The target is a type II toxin-antitoxin system RelE/ParE family toxin from Leptolyngbyaceae.

Target sequence: MARRYVITTPANQDLEEILRGIADRSSFDNADRFLKQFNDKLKNIVAFPNLGKSQREWGENYRSLILNNYLIVYRVTDELVEVLRVVSGYRDLDTLFEDN

Starting antibody Fv, numbered sequentially along each chain: VH: DVQLQESGPSLVKPSQTLSLTCSVTGDSVRSNGWSWIRKFPGNRLEYMGYVISRRVKHYNPSLKSRISITRDTSKNQYYLDLNSVTTEDTATYYCANIALEYWGQGTLVTVSA VL: DIVLTQSPATLSVTPGNSVSLSCRASQSIATSLHWYQQKSHESPRLLIKYADELMSGIPSRFSGSGSGTDFTLSINSVETEDFGMYFCQQDAATNSTFGGGTKLEIK

Modelled complex:
């Protein structure tokens, strides 16, 4: 049974900001490396959804997994892995899923 | 640019709490994730856990509720507390960023009566 | 936990020869496998990220390969400064783990 994945619009926006930031601060090559690393992590969580830490306080079936200094926030259902956000640091983590 | 430095006691008695500090320069503790790792005699490395924020942490299950990793963004430091130590906790303790690219120099902690 | 098994435990080599160090994972970790060198009295040094990505400042005689469960660190024409411990590490799972290490020593 093959599990599918989707990258949500907010997560795509997060990725675009991260990639632009890396390219600006470092290089396009390092931004490409980050994207490759992200895709490899995504393949892993599709195959093994429980690799990430459960984050029940954010929502049912929410999980998170570290990529470098970033946190991939995703949700798992029987047939789908949804990447919800890709965030840096902690400064916005406690408010990440507040009702706004 | 990023430098990490462990500090704390080199000798701790069994049943006490081992408390270490990692001082970070060249980066903000607030903006990254931070880890503790230890190396036992005989060259075995153990990942102890990480802290990103008050609510986003991970502790190695082998350490159960004995471990706490916290941070103080105003001092640009993060901390390890390991409760109820035994001689089996004798190791060199390292702080490192979450990607394990930047490491402190390591501090040997001996647990002995 | 994901177990990483490194072999051999000790590898004796004459400088100038080439060697390969093995790391095997107990389950697939895709490319989330990293290699470290640790010399006496030093902290671990990251050599290779994500199986094959050589870190800046690491000599090109070091290379990595593998995906899934079987990984190799290769050192082409070993130099005297290369002797020490080598560890693999996975961060595919939240609970990261290290291999038991390979000691590279002079023959």
């Amino acid at each position: 049974m093959a599990r599918r994945y989707v990258i949500t619009t907010p997560a795509n926006q997060d990725l675009e900001e991260i990639l632009r930031g890396i390219a600006d601060r470092s290089s396009f090559d390092n931004a490409d490396r980050f994207l490759k690393q992200f895709n490899d992590k995504l393949k892993n969580i599709v195959a093994f959804p429980n690799l990430g830490k459960s984050q029940r306080e954010w929502g049912e079936n929410y999980r998170s997994l570290i990529l470098n200094n970033y946190l991939i926030v995703y949700r798992v259902t029987d047939e789908l892995v949804e990447v919800l956000r890709v965030v840096s640091g902690y400064r916005d983590l406690d408010t990440l899923f507040e009702d706004n | 640019d990023v430098q990490l430095q462990e500090s704390g006691p080199s000798l701790v008695k069994p049943s006490q709490t081992l408390s270490l500090t990692c001082s970070v320069t060249g980066d903000s503790v607030r903006s990254n994730g931070w880890s503790w790792i230890r190396k036992f005699p005989g060259n075995r490395l153990e990942y102890m856990g990480y802290v990103i924020s008050r609510r986003v942490k991970h502790y190695n299950p082998s350490l159960k509720s004995r471990i706490s990793i916290t941070r103080d963004t105003s001092k640009n430091q993060y901390y390890l507390d390991l409760n109820s130590v035994t001689t089996e906790d004798t190791a060199t303790y390292y702080c490192a960023n979450i990607a394990l690219e930047y490491w402190g120099q390591g501090t040997l902690v001996t647990v002995s009566a | 936990d994901i177990v990483l098994t490194q072999s051999p435990a000790t590898l004796s080599v004459t400088p100038g020869n080439s060697v390969s160090l093995s790391c095997r994972a107990s389950q697939s970790i895709a490319t989330s496998l990293h290699w470290y060198q640790q010399k006496s009295h030093e902290s671990p040094r990251l050599l290779i990220k994500y199986a094959d990505e050589l870190m800046s400042g690491i000599p090109s005689r070091f290379s990595g390969s593998g995906s899934g469960t079987d990984f190799t660190l290769s050192i082409n024409s070993v130099e005297t400064e290369d002797f020490g411990m080598y560890f693999c590490q996975q961060d595919a799972a939240t609970n990261s783990t290290f291999g038991g290490g390979t000691k590279l020593e002079i023959k």

All structures and binding outcomes here are computed predictions, not measurements.

Q: Heavy-chain S53 grazes target Y90, L93 and D94. Light-chain I29 hydrogen-bonds through its backbone to target N44, and light-chain A93 rests against target L51. What do S53→G, I29→K and A93→L do together?

A: Predicted binding is much weaker, so the starting design remains the current lead. The mutant cannot be placed reliably on the target, which leaves the cause open.

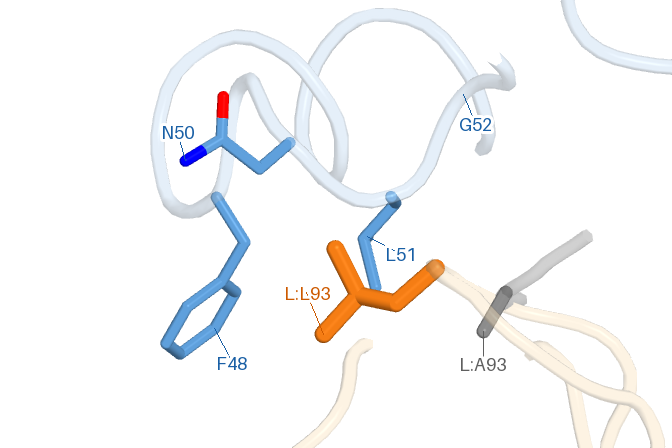
Light-chain A93→L overlaid on the starting pose, with the old side chain gray, the new one orange, and target F48, N50, L51 and G52 blue. Dashes in these pictures mark polar contacts in a single prediction; some don't hold up in repeat predictions, and the text doesn't count them.

Q: What about heavy-chain K57→Y with light-chain Y50→M and A92→L? K57 brushes target K53, Y50 lies against target Q37, and A92 lightly contacts target K41, N44, L51 and L65.

A: The calculation strongly disfavors this set and finds no dependable binding geometry. Losing the light-chain ring or crowding position 92 could each contribute.

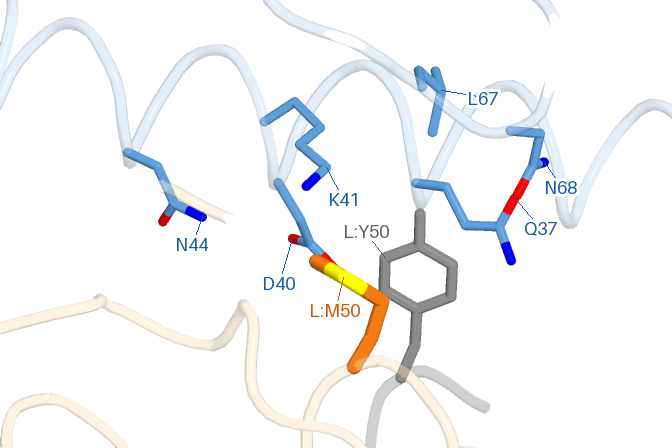
Light-chain Y50→M near target Q37, L67 and N68.

Q: Heavy-chain I52 sits against target I66, Y90 and L93. Light-chain D91 holds target K41 by a salt bridge and a backbone hydrogen bond. How do I52→L and D91→S fare alongside light-chain A92→G?

A: They rank far worse, with no trustworthy pose. Serine cannot balance lysine's charge and glycine may loosen the loop, but neither effect is isolated.

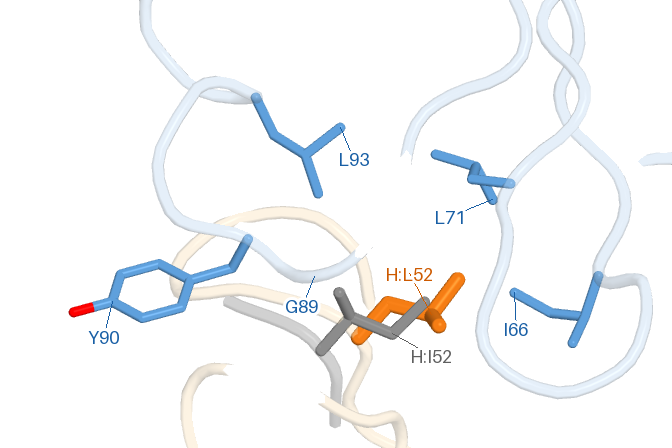
Heavy-chain I52→L overlaid on the starting pose, among target I66, L71, Y90 and L93.

Q: Heavy-chain R30 skims target Y90 and R91. What follows from R30→S plus light-chain A92→P and A93→M, both near target L51?

A: A large predicted loss follows, and the antibody's placement is uncertain. Proline restricts the backbone and might distort the light-chain loop, though any of these mutations could be responsible.

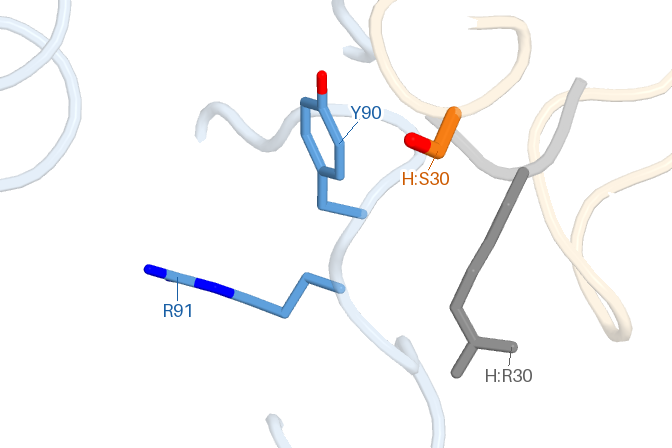
Heavy-chain R30→S beside target Y90 and R91.

Q: Light-chain A30 only just reaches target D40 and N44. What does A30→F do alone?

A: Predicted binding is much stronger, and this becomes the current lead. The ring lies against target K43 and N44, probably covering surface that alanine leaves exposed. Nearby, light-chain S32 gains a hydrogen bond to target K41, although light-chain E53 loses its salt bridge to target R33.

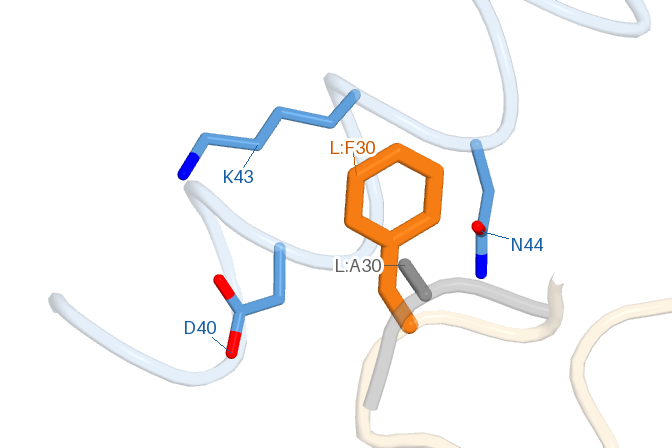
Light-chain A30→F with target D40, K43 and N44.

Q: Heavy-chain S53 now hydrogen-bonds to target D94, and heavy-chain V56 contacts target W58 and L93. What if S53→L and V56→F accompany light-chain D91→S, at the salt bridge to target K41?

A: The mutant ranks far worse and has no reliable pose. Removing polar partners while adding bulk is a plausible cause. Both sets containing D91→S lose heavily, which suggests that the bridge matters without proving it.

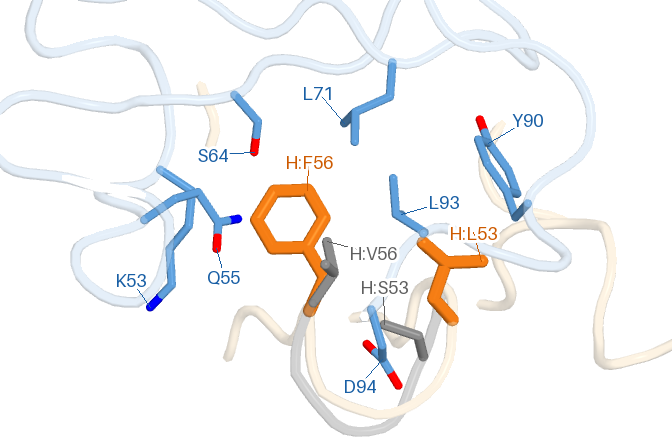
Heavy-chain V56→F and S53→L overlaid on the current lead's pose, near target Y90, L93 and D94.

Q: Light-chain S32 hydrogen-bonds to target K41, light-chain E53 meets target R33 and Q37, and light-chain A93 touches target L51. How does the calculation treat S32→H, E53→W and A93→M?

A: It strongly disfavors them and cannot settle on a bound arrangement. Every replacement is larger, so crowding is possible, as is the loss of hydrogen bonds.

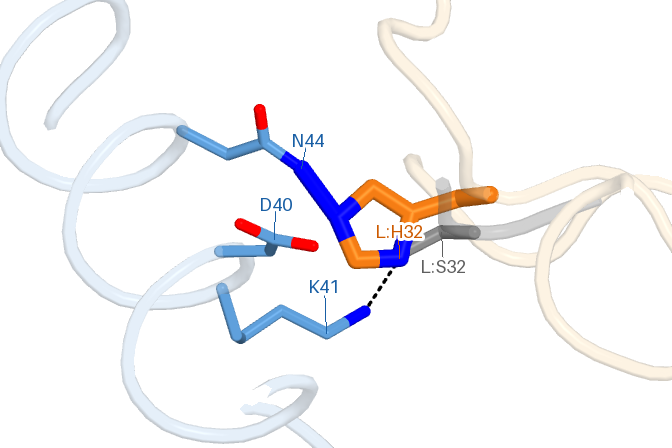
Light-chain S32→H near target D40, K41 and N44.

Q: What happens with heavy-chain I52→L and I98→V plus light-chain F30→V? In the current lead, I52 contacts target Y90 and L93, I98 contacts target I66, and F30 contacts target K43 and N44.

A: There is a predicted gain, and all three are carried forward. Heavy-chain L52 nestles among target I66, L71 and L93, while heavy-chain V98 keeps target I66. Light-chain V30 meets target D40 and N44. Leucine's branching may suit this hydrophobic patch, but I52→L also appeared in a losing set and cannot take the credit alone.

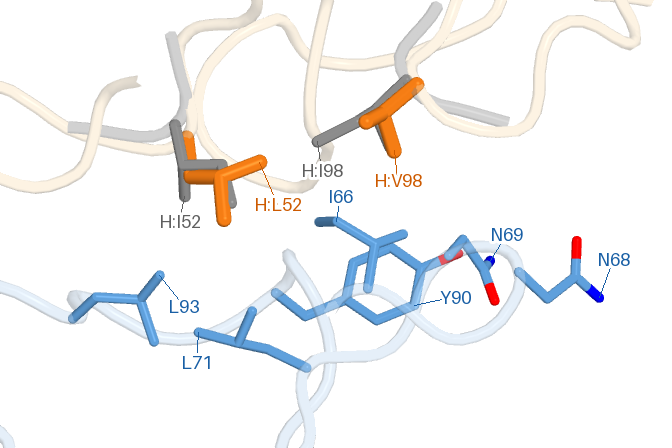
Heavy-chain I52→L and I98→V with target I66, L71, Y90 and L93.

Q: Heavy-chain S31 makes glancing contact with target G89 and Y90. What is the effect of S31→G by itself?

A: Predicted binding is much weaker. Heavy-chain N32 and G33 gain hydrogen bonds to target N69, while heavy-chain S53, R54 and R55 lose theirs to target D94. In this background, glycine's flexibility may let the loops settle less favorably.

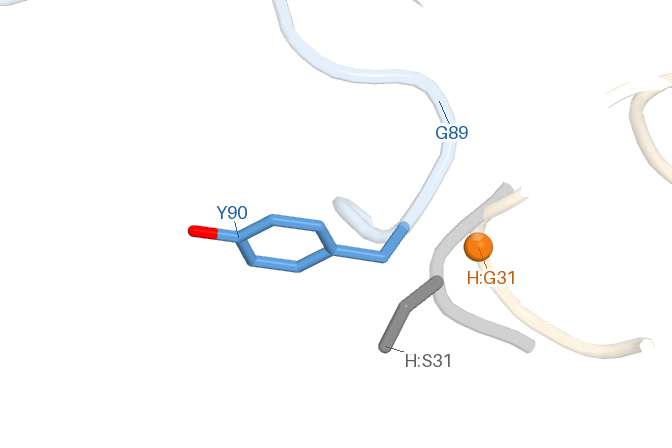
Heavy-chain S31→G beside target G89 and Y90.

Q: And light-chain S32→Q alone, replacing the serine that hydrogen-bonds to target K41?

A: It brings a large predicted loss. Glutamine touches the lysine without making that bond, and heavy-chain V56 loses contact with target W58. The site seems to need a short polar side chain, consistent with the earlier histidine mutant.

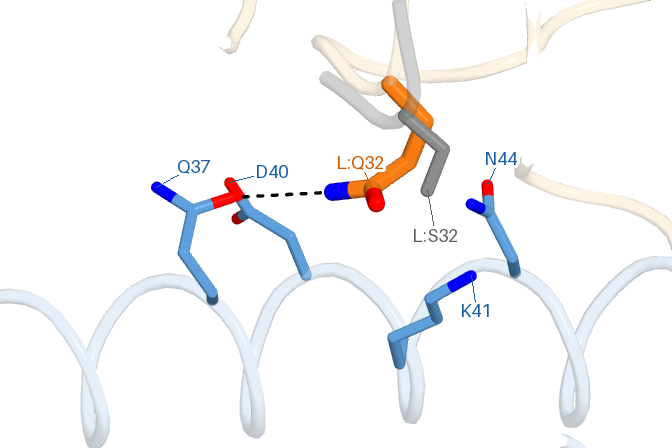
Light-chain S32→Q with target Q37, D40, K41 and N44.

Q: Light-chain T31 touches and hydrogen-bonds to target D40, while light-chain S96 has no consistent partner. What if T31→S and S96→F join heavy-chain S31→G, beside target G89 and Y90?

A: This mutant ranks better and becomes the current lead. Light-chain F96 reaches target I66, light-chain S31 keeps the bond to target D40, and heavy-chain G31 bonds backbone to backbone with target Y90. The added hydrophobic contact may help, although it is not isolated. Since the same glycine was disfavored alone, its effect appears to depend on context.

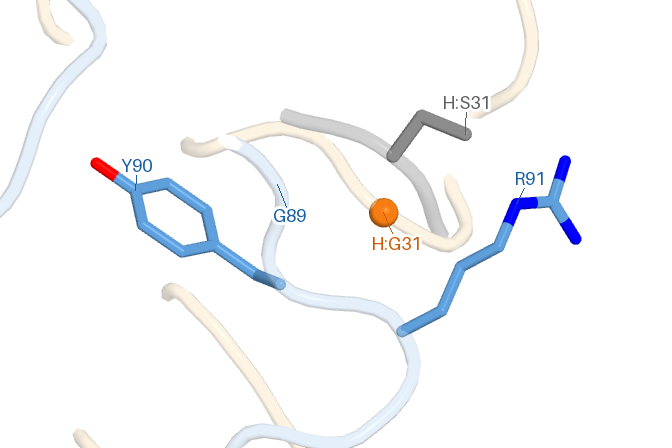
Heavy-chain S31→G with target G89, Y90 and R91.

Q: Heavy-chain R55 makes a backbone hydrogen bond to target D94. Light-chain A93 grazes target L51 and L65, and light-chain T94 bonds to the backbone of target L51 and K53. Where do R55→H, A93→W and T94→D rank?

A: They rank far worse, and the pose shifts. Light-chain W93 spreads across target residues including F48, L51 and L65, but light-chain D94 bonds to target I66's backbone in place of threonine's partners. Heavy-chain H55 lacks arginine's backbone bond. The extra surface contact probably fails to repay the disrupted hydrogen bonds.

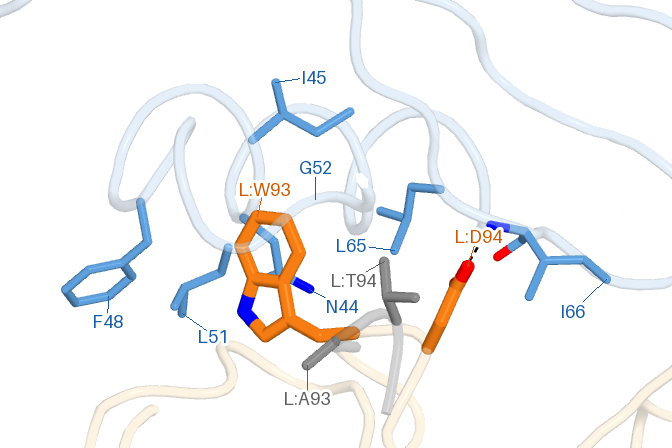
Light-chain T94→D and A93→W among target F48, L51, L65 and I66.

Q: Heavy-chain R30 lies against like-charged target R91, and heavy-chain L52 contacts target I66, L71, Y90 and L93. Light-chain Y50 meets target Q37, L67 and N68, bonding to the last one's backbone. What comes of R30→K, L52→I and Y50→R?

A: The calculation strongly disfavors them. Heavy-chain K30 makes no lasting contact, and heavy-chain I52 reaches only target G89 and Y90. Light-chain R50 gains a salt bridge to target D40 but leaves target L67 and N68. Lost packing likely outweighs the new charge pair.

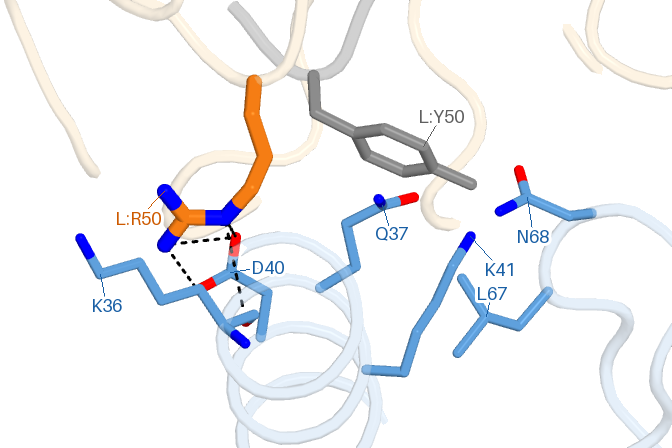
Light-chain Y50→R with target K36, Q37, D40, L67 and N68.

Q: How about Y50→T at that same light-chain site, with light-chain E53→Y and heavy-chain K57→I? E53 touches target R33 and hydrogen-bonds to target Q37, while K57 brushes target K53.

A: Predicted binding is weaker. Heavy-chain I57 gains a backbone hydrogen bond to target K53, but light-chain T50 retains only target Q37, and light-chain Y53 only target R33. The lost light-chain hydrogen bonds and threonine's shorter reach may explain the decline.

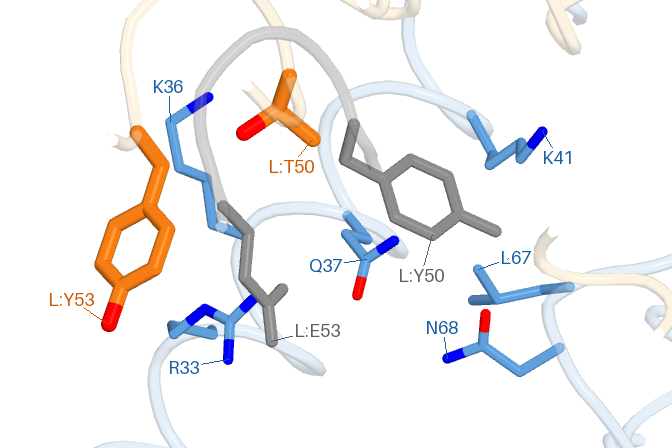
Light-chain Y50→T and E53→Y near target R33, Q37, L67 and N68.

Q: Light-chain A93 sits at the edge of target L51 and L65. What does A93→S do?

A: The ranking is essentially unchanged, so alanine stays. Serine makes the same faint contacts, and its hydroxyl apparently finds no partner on the target.

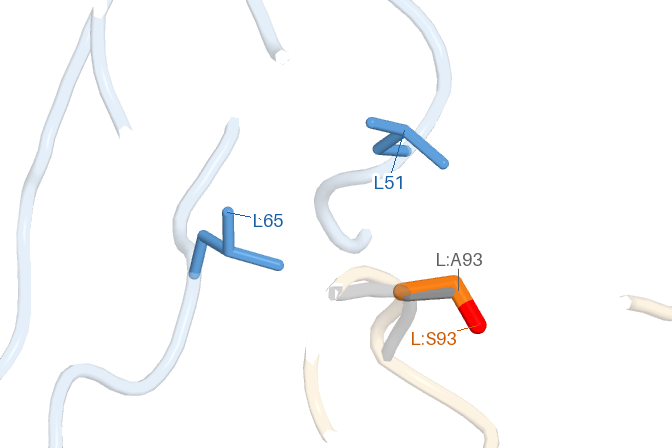
Light-chain A93→S beside target L51 and L65.

Q: Heavy-chain V98 and A99 rest against target I66 and N68 respectively, and light-chain I29 skims target N44. What results from V98→S, A99→Q and I29→F?

A: Predicted binding is about the same, and the current lead is kept. Heavy-chain S98 trades target I66 for hydrogen bonds to target N69 and the backbone of N68, while the other replacements keep their partners. Heavy-chain G31 loses its bond to target Y90, so gains and losses may cancel.

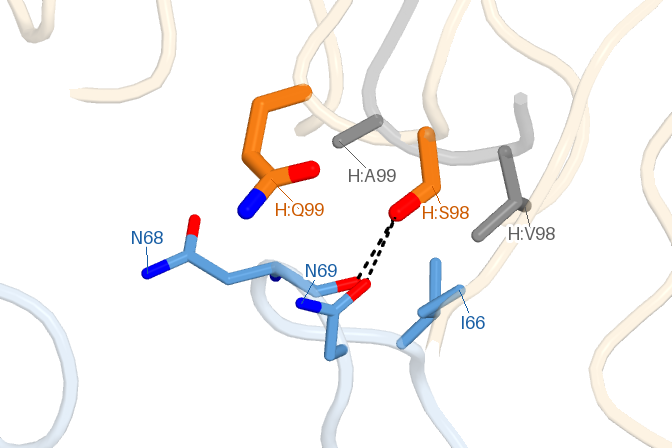
Heavy-chain V98→S and A99→Q with target I66, N68 and N69.

The best design overall carries heavy-chain S31→G, I52→L and I98→V with light-chain A30→V, T31→S and S96→F. It ranks far better than the start, and its interface is modelled with confidence.

Final sequence: VH: DVQLQESGPSLVKPSQTLSLTCSVTGDSVRGNGWSWIRKFPGNRLEYMGYVLSRRVKHYNPSLKSRISITRDTSKNQYYLDLNSVTTEDTATYYCANVALEYWGQGTLVTVSA VL: DIVLTQSPATLSVTPGNSVSLSCRASQSIVSSLHWYQQKSHESPRLLIKYADELMSGIPSRFSGSGSGTDFTLSINSVETEDFGMYFCQQDAATNFTFGGGTKLEIK

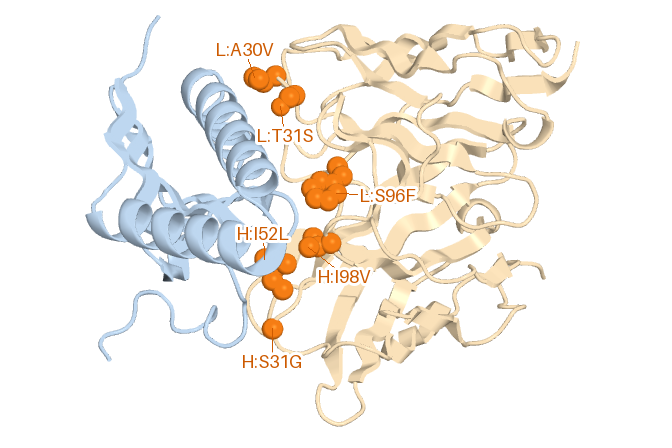
The final complex, with the target pale blue, the antibody pale orange, and side chains that differ from the start as orange spheres.

The predictions favor hydrophobic cover for target W58, I66, L71, Y90 and L93, supplied by aliphatic heavy-chain L52, V56 and V98 and the rings of heavy-chain Y50 and light-chain F96. Beside target N44, they favor a nonpolar side chain larger than alanine at light-chain position 30.

The preferred polar contacts look just as specific. Target K41 pairs with short light-chain S32 and acidic light-chain D91, and target D40 with a small hydroxyl side chain at light-chain position 31. Light-chain Y50 and T94 bond to the target's backbone, light-chain E53 to target Q37, and heavy-chain S53 and the backbone of R55 to target D94.

The calculations argue most directly against lengthening light-chain S32 or introducing heavy-chain G31 on its own. Less certainly, because these mutations came in groups, they disfavor replacing light-chain Y50, D91 or T94 and adding bulk at light-chain positions 92 and 93.